Helix contacts between a designed minibinder and a VapC family toxin

The surface of the Saprospiraceae bacterium VapC family toxin that the binder covers is a mixed one: a greasy strip, built largely from strand residues, flanked by basic side chains on one side and acidic ones on the other. VapC proteins are the toxin halves of bacterial toxin-antitoxin pairs. The binder is a 78-residue helical minibinder, and the two starting chains are as follows.

Target sequence: MNRFLLDTNIVLAYLRGHALYQQIENDHQLFDPGAAILVSVATKAELLSLGIQNNWSKQKLGKLAALLQRLFVMDINEADHSLMEAYAQIDAFSQGKLPGKALGTSARNMGKNDLWIAATAHVSNSTLITTDGDFDHLQGNFISLVKYAVP

Starting binder sequence: NPVDGIRDDLRAYIADIIKLMGIDQRDPRDPAHREDLVGHGRIWVSIQLGLDAYAALSQGEKNQVRRTIEQIIDALLQ

On the target, F72 and L38 form the centre of the greasy strip, with M1 and R3 beside them, R70 and Q69 towards one edge, D75 and D80 towards another, and F31 and P33 in a loop. The binder's helix 1 lies over the strip through I17, L20 and M21, while its D16 forms a salt bridge with the target's R3. Its D24 and R26 hydrogen-bond to the target's backbone at D75 and V73. Helix 2 adds I43 over Q69 and R70, I47 over F31, and W44 and Q48 against P33. Every effect on binding described here, like every structure, comes from computation and not from a laboratory measurement. Each candidate is compared with the incumbent, the best design so far.

The first candidate carries D9E, near the start of helix 1. According to the structural model, D9E leaves binding to the target essentially unaffected, and the incumbent stays. D9 rests against the target's P33, whereas E9 has no steady contact. The acidic charge is kept, and the contact with P33 probably contributes little.

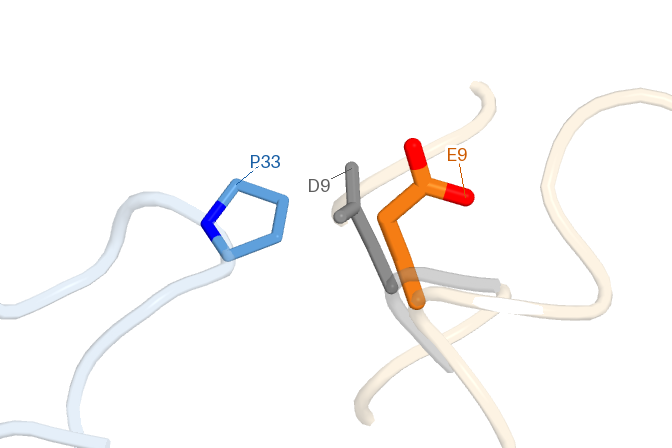
Close-up of D9E, with the old side chain in gray, the new one in orange and the target's P33 in blue. The close-ups each come from a single predicted structure, whose polar contacts are dashed; the discussion ignores those that don't recur across predictions.

The next candidate is L20I, in the middle of helix 1. As far as binding the target goes, L20I is predicted to be neutral, so the incumbent is retained. L20 sits on the target's R3, L38 and F72; I20 keeps all three and adds M74, while the binder's I23 gains S124. One aliphatic side chain replaces another of the same size, which may be why so little changes.

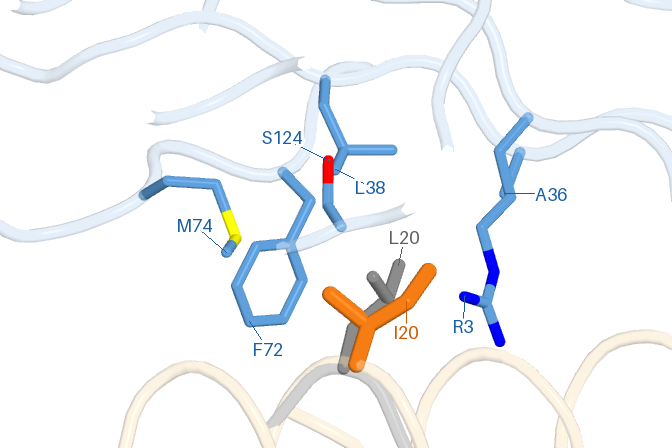
Close-up of L20I, with the target's R3, A36, L38, F72, M74 and S124.

A12S + L20K changes two positions on helix 1. The modeled complex suggests that the pair, versus the incumbent, loosens binding to the target, and it is not carried forward. A12 makes only marginal contact with the target's M1, while L20 covers R3, L38 and F72. The model places neither new side chain reliably. A positive lysine is likely to suit neither the greasy L38 and F72 nor the like-charged R3, though the pair does not separate its effect from that of A12S.

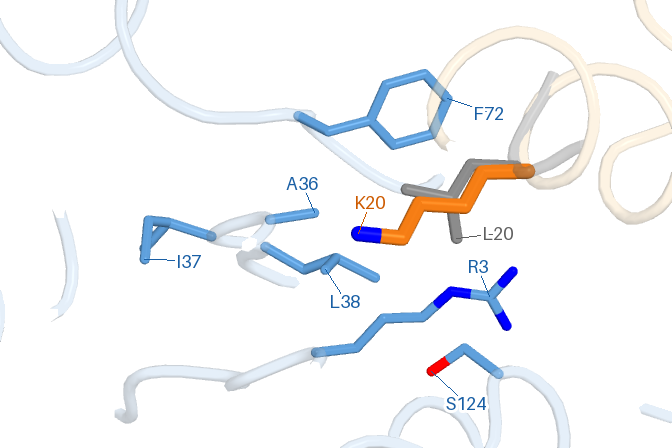
Close-up of L20K laid onto the earlier design's pose, with the target's R3, A36, I37, L38, F72 and S124.

I17T, one turn earlier on the same helix, is tested next. Taken alone, the I17T variant may well bind the target less tightly than the incumbent, by the model's estimate, and the incumbent stands. I17 lies against the target's F72; for T17 no dependable position emerges. Threonine is smaller and more polar, so it probably offers the aromatic ring a poorer partner.

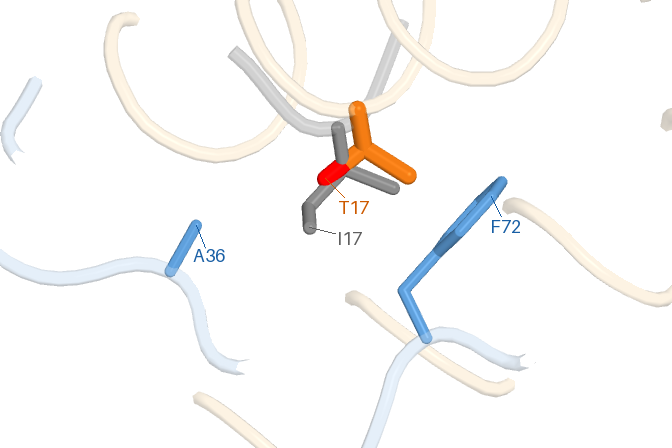
Close-up of I17T, with the target's A36 and F72.

L20M returns to the centre of helix 1. Predicted affinity of the binder for the target following L20M, with the incumbent as reference, decreases, and the mutation is dropped. The contacts of L20 with the target's R3, L38 and F72 are no longer modeled with confidence for M20. Methionine is also hydrophobic, so greasiness alone does not account for the result; its longer, unbranched shape may fit less well here.

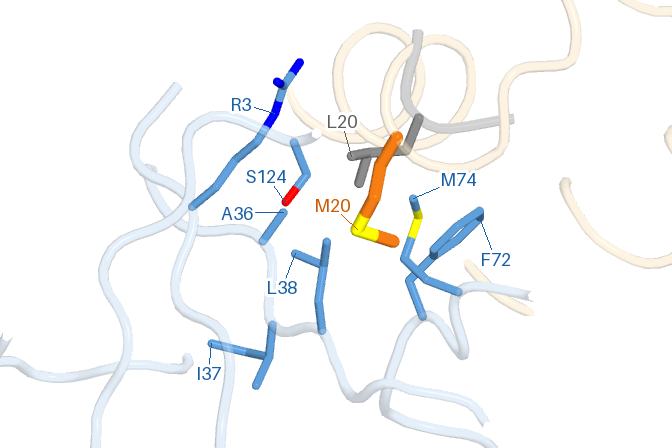
Close-up of L20M laid onto the earlier design's pose, with the target's R3, A36, I37, L38, F72, M74 and S124.

I17V + Q25N + R26I alters helix 1 and the loop that follows it. My guess, resting on the model, is that the combination weakens binding, and the incumbent remains. Beforehand, I17 touches the target's F72, Q25 lies against D80, and R26 packs on F72 while hydrogen-bonding to the backbone of V73. None of the three replacements settles into a trustworthy position. Isoleucine at 26 cannot make the side-chain hydrogen bond that arginine makes, a likely part of the loss, but the three effects cannot be separated.

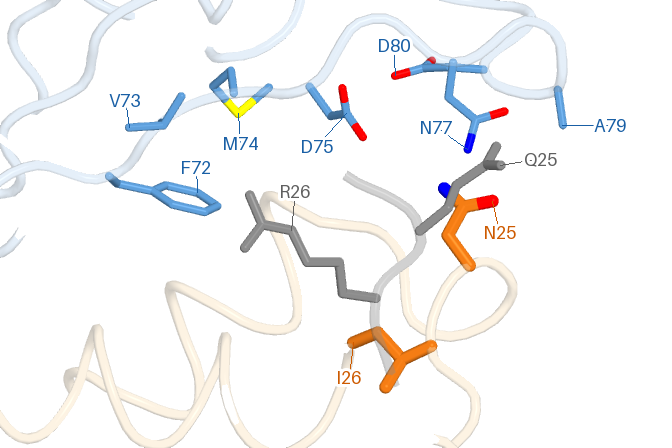
Close-up of R26I and Q25N, with the target's F72, V73, M74, D75, N77, A79 and D80.

L20N puts a polar amide at position 20. According to the structural model, L20N decreases binding to the target, and the incumbent is kept. L20 packs on the target's R3, L38 and F72, and the model finds no reliable arrangement for N20. The polar side chain is probably a poor match for the hydrophobic pair L38 and F72.

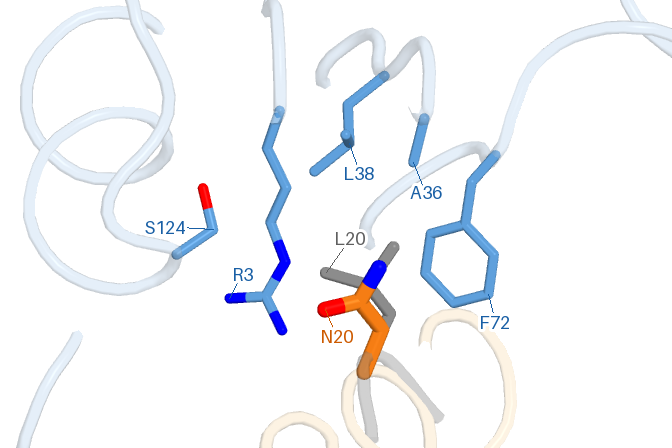
Close-up of L20N laid onto the earlier design's pose, with the target's R3, A36, L38, F72 and S124.

D16E exchanges one acid for a longer one on helix 1. As far as binding the target goes, D16E is predicted to be beneficial, and this candidate becomes the incumbent. D16 packs on the target's M1 and forms a salt bridge with R3, and E16 does both as well. The listed contacts therefore do not explain the gain, though the extra length may let the acid meet the arginine more comfortably.

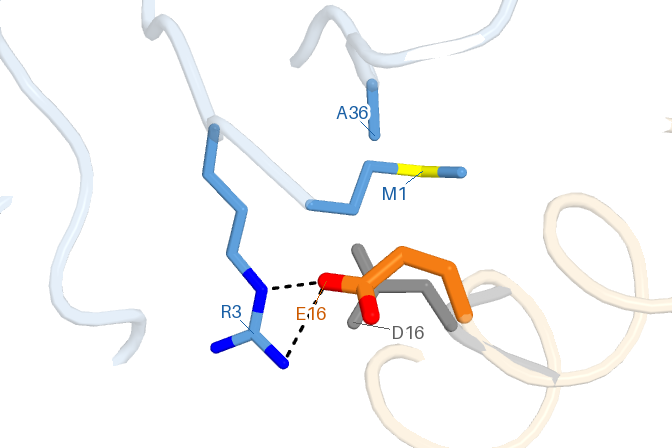
Close-up of D16E, with the target's M1, R3 and A36.

K19E + I43M + I47S joins one mutation on helix 1 to two on helix 2. The modeled complex suggests that the set, versus the incumbent, tightens binding to the target, and all three mutations are carried forward. K19 makes only a slight contact with the target's R3, while E19 forms a salt bridge with it. I43 packs on R70, and M43 reaches Q69 as well. I47 packs on F31 and R70, while S47 hydrogen-bonds to R70. Replacing a positive charge near R3 with a negative one is a plausible contribution, but the gain belongs to the set.

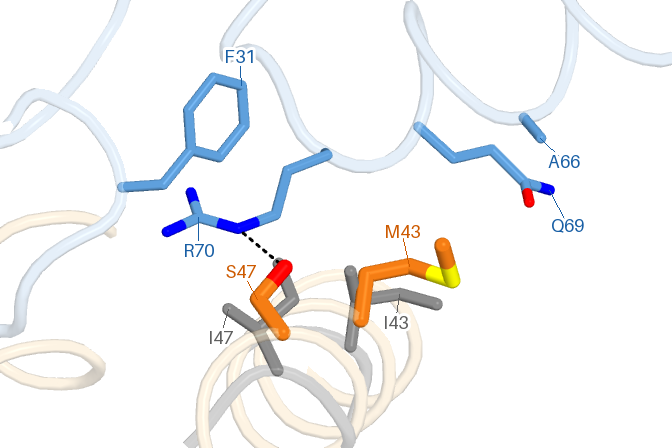
Close-up of I43M and I47S, with the target's F31, A66, Q69 and R70.

D24E lengthens the acid near the end of helix 1. Taken alone, the D24E variant may well bind the target less tightly than the incumbent, according to the prediction, and it is set aside. D24 packs on the target's F72, M74 and D75 and hydrogen-bonds to the backbone of D75, despite lying close to the like-charged D75 and D80. E24 keeps the hydrogen bond but loses the packing on D75, and the binder's R26 loses its hydrogen bond to the backbone of V73. Since the charge is unchanged, the added length is the likelier problem.

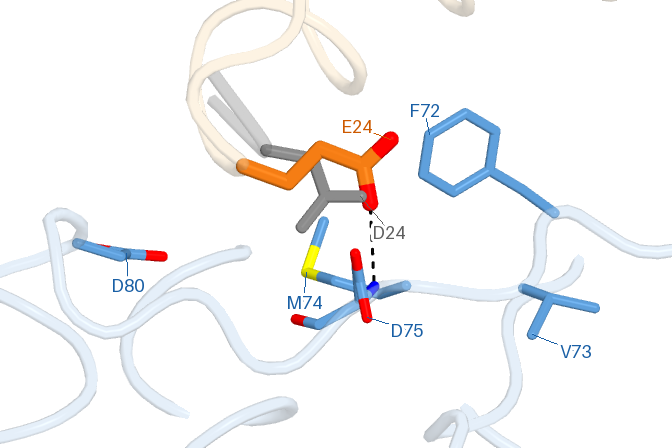
Close-up of D24E, with the target's F72, V73, M74, D75 and D80.

E16Y + Q25L + M43K touches both helices and the loop between them. Predicted affinity of the binder for the target following these mutations, with the incumbent as reference, decreases by a large margin, so the incumbent stays. E16 packs on the target's M1 and pairs with R3; Y16 hydrogen-bonds to R3 and packs on R3 and A36. L25 still lies against D80, as Q25 does, and K43 keeps Q69 but not R70. Elsewhere the binder's D9 loses P33, Y13 its hydrogen bond to R70, and Q48 its hydrogen bond to the backbone of F31. Losing the negative charge opposite R3 probably matters, though no single mutation can be blamed.

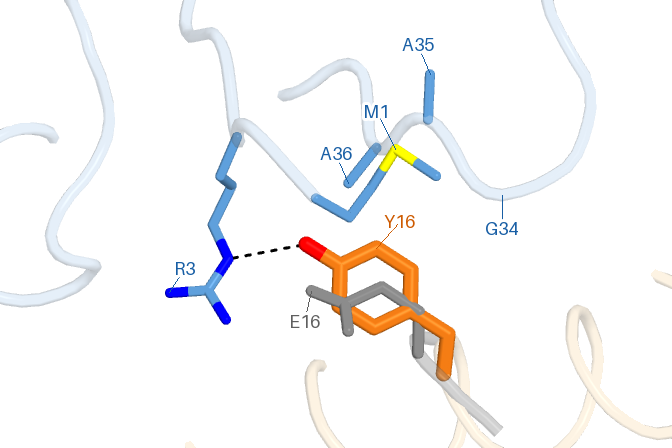
Close-up of E16Y, with the target's M1, R3, G34, A35 and A36.

Y13L + M21V + Q48P changes two helix 1 positions and one on helix 2. My guess, again from the model, is that the combination weakens binding severely, and the incumbent is unchanged. Y13 packs on the target's M1 and hydrogen-bonds to R70, M21 packs on F72, and Q48 packs on P33 and hydrogen-bonds to the backbone of F31. None of the new side chains has a dependable position. Leucine and proline side chains cannot form hydrogen bonds, which may explain part of the drop, but the shares remain unknown.

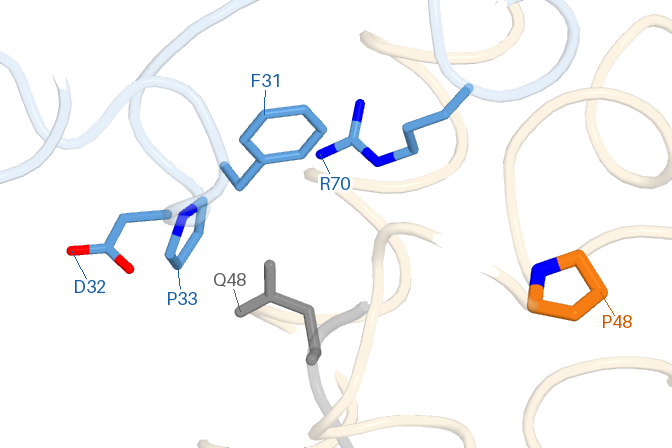
Close-up of Q48P laid onto the earlier design's pose, with the target's F31, D32, P33 and R70.

I17M + Q25K pairs a helix 1 position with the loop after it. According to the structural model, the pair increases binding to the target, and it becomes the incumbent. M17 packs on the target's F72 just as I17 does. K25 keeps the packing of Q25 on D80 and adds a salt bridge with it. The new pairing of opposite charges is a reasonable explanation, although the contribution of I17M is not isolated.

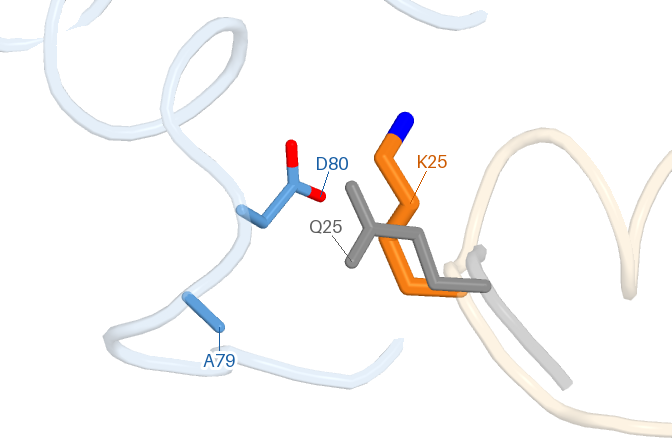
Close-up of Q25K, with the target's A79 and D80.

D24E is now tried again, this time beside K25. As far as binding the target goes, D24E is predicted to be detrimental, and D24 is kept. E24 holds on to the target's F72 and M74 and to the hydrogen bond with the backbone of D75, but gives up the packing on D75. Around it, the binder's K25 loses its salt bridge with D80 and R26 its packing on F72. As before, the charge is the same, so the longer side chain probably disturbs its neighbours.

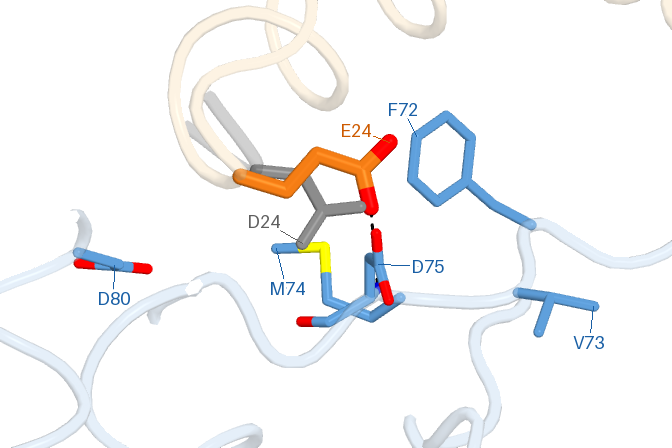
Close-up of D24E in the later design, with the target's F72, V73, M74, D75 and D80.

E16Q removes the charge at position 16 while barely altering the size. The modeled complex suggests that E16Q, versus the incumbent, loosens binding to the target, and E16 is retained. E16 packs on the target's M1 and forms a salt bridge with R3; Q16 has a hydrogen bond to R3 and packs on R3 and A36. The binder's K25 also loses its salt bridge with D80. A neutral amide probably holds the arginine less strongly than an acid does.

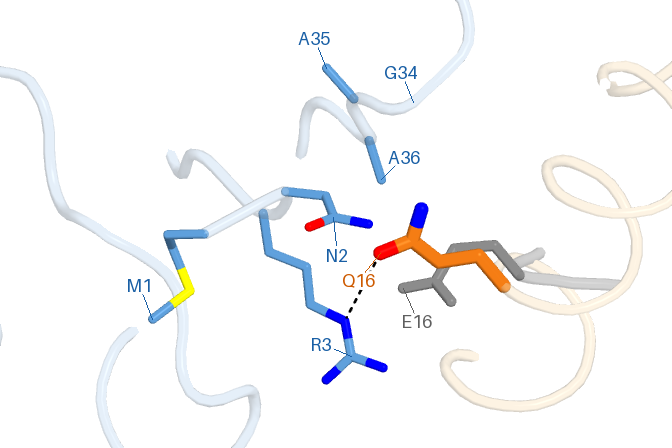
Close-up of E16Q, with the target's M1, N2, R3, G34, A35 and A36.

L51V lies on helix 3, away from the interface. Taken alone, the L51V variant may well bind the target more tightly than the incumbent, in the model's view, and it becomes the new incumbent. Neither L51 nor V51 has a steady contact with the target, so the contacts offer no explanation for the gain.

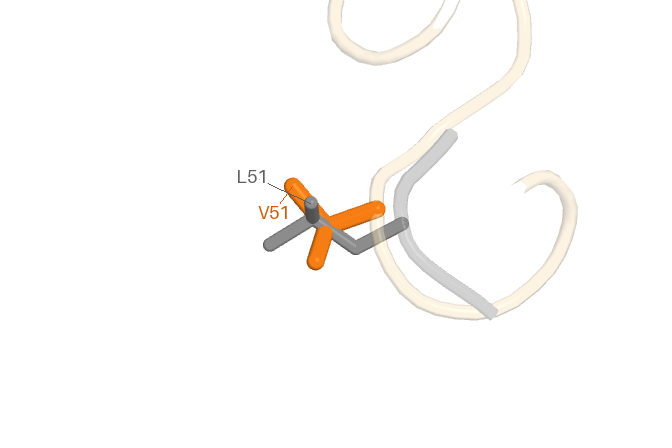
Close-up of L51V, where no target residue is close enough to be drawn.

E16D + M21W restores the shorter acid at 16 and places a large aromatic at 21. Predicted affinity of the binder for the target following the pair, with the incumbent as reference, decreases sharply, and neither mutation is kept. E16 packs on the target's M1 and pairs with R3, and M21 packs on F72; neither D16 nor W21 is placed with confidence. Tryptophan may be too bulky for the space M21 fills, but the pair leaves the two effects entangled.

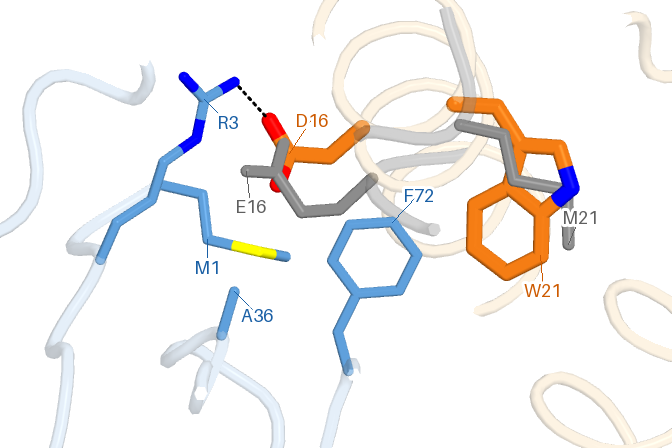
Close-up of E16D and M21W, with the target's M1, R3, A36 and F72.

The best design overall is therefore the incumbent that includes L51V. It carries D16E, I17M, K19E, Q25K, I43M, I47S and L51V, and it is predicted to bind far better than the starting design, through an interface modeled with confidence.

Final binder sequence: NPVDGIRDDLRAYIAEMIELMGIDKRDPRDPAHREDLVGHGRMWVSSQLGVDAYAALSQGEKNQVRRTIEQIIDALLQ

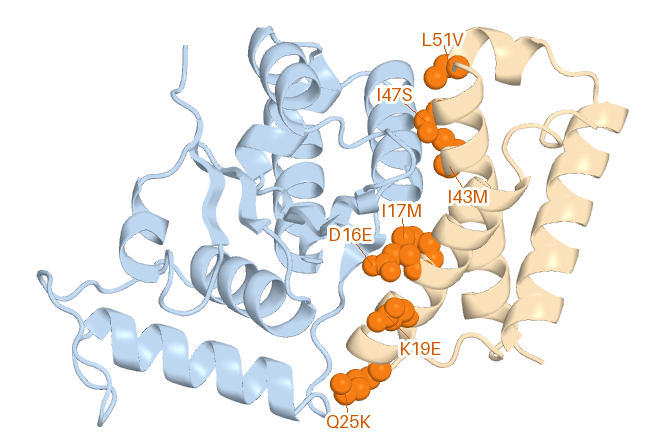
The whole final complex, with the target in pale blue, the binder in pale orange and the side chains that differ from the start shown as orange spheres.

What this target wants from a binder, as far as the predictions show, is a greasy ridge with well-placed charges around it. Position 20 carries the centre, over the target's L38 and F72. Leucine and isoleucine serve about equally there, whereas methionine and asparagine are each predicted to be worse, as is lysine in company with A12S. Position 17 favors a hydrophobic side chain against F72: threonine does worse, while methionine appears in an improved pair.

The target's R3 calls for acid. Glutamate at 16 is favored over aspartate in the original background and over glutamine later, and tyrosine there belongs to a much weaker combination. Glutamate at 19 adds a second salt bridge to R3, within a set that improves as a whole. At the acidic edge, lysine at 25 can pair with D80, again in a favorable pair. Position 24 favors aspartate, since glutamate is predicted to be worse in both backgrounds tested, and R26 is best left able to hydrogen-bond to the backbone of V73.

On helix 2, methionine at 43 and serine at 47 meet Q69 and R70 in the improved set, while lysine at 43 occurs only in a poor one. Y13, M21 and Q48 have been changed only in company, always with large predicted losses, so keeping them is the cautious choice. Position 9 tolerates either acid. The gain at 51, far from the target, is a reminder that contacts do not account for everything the model rewards.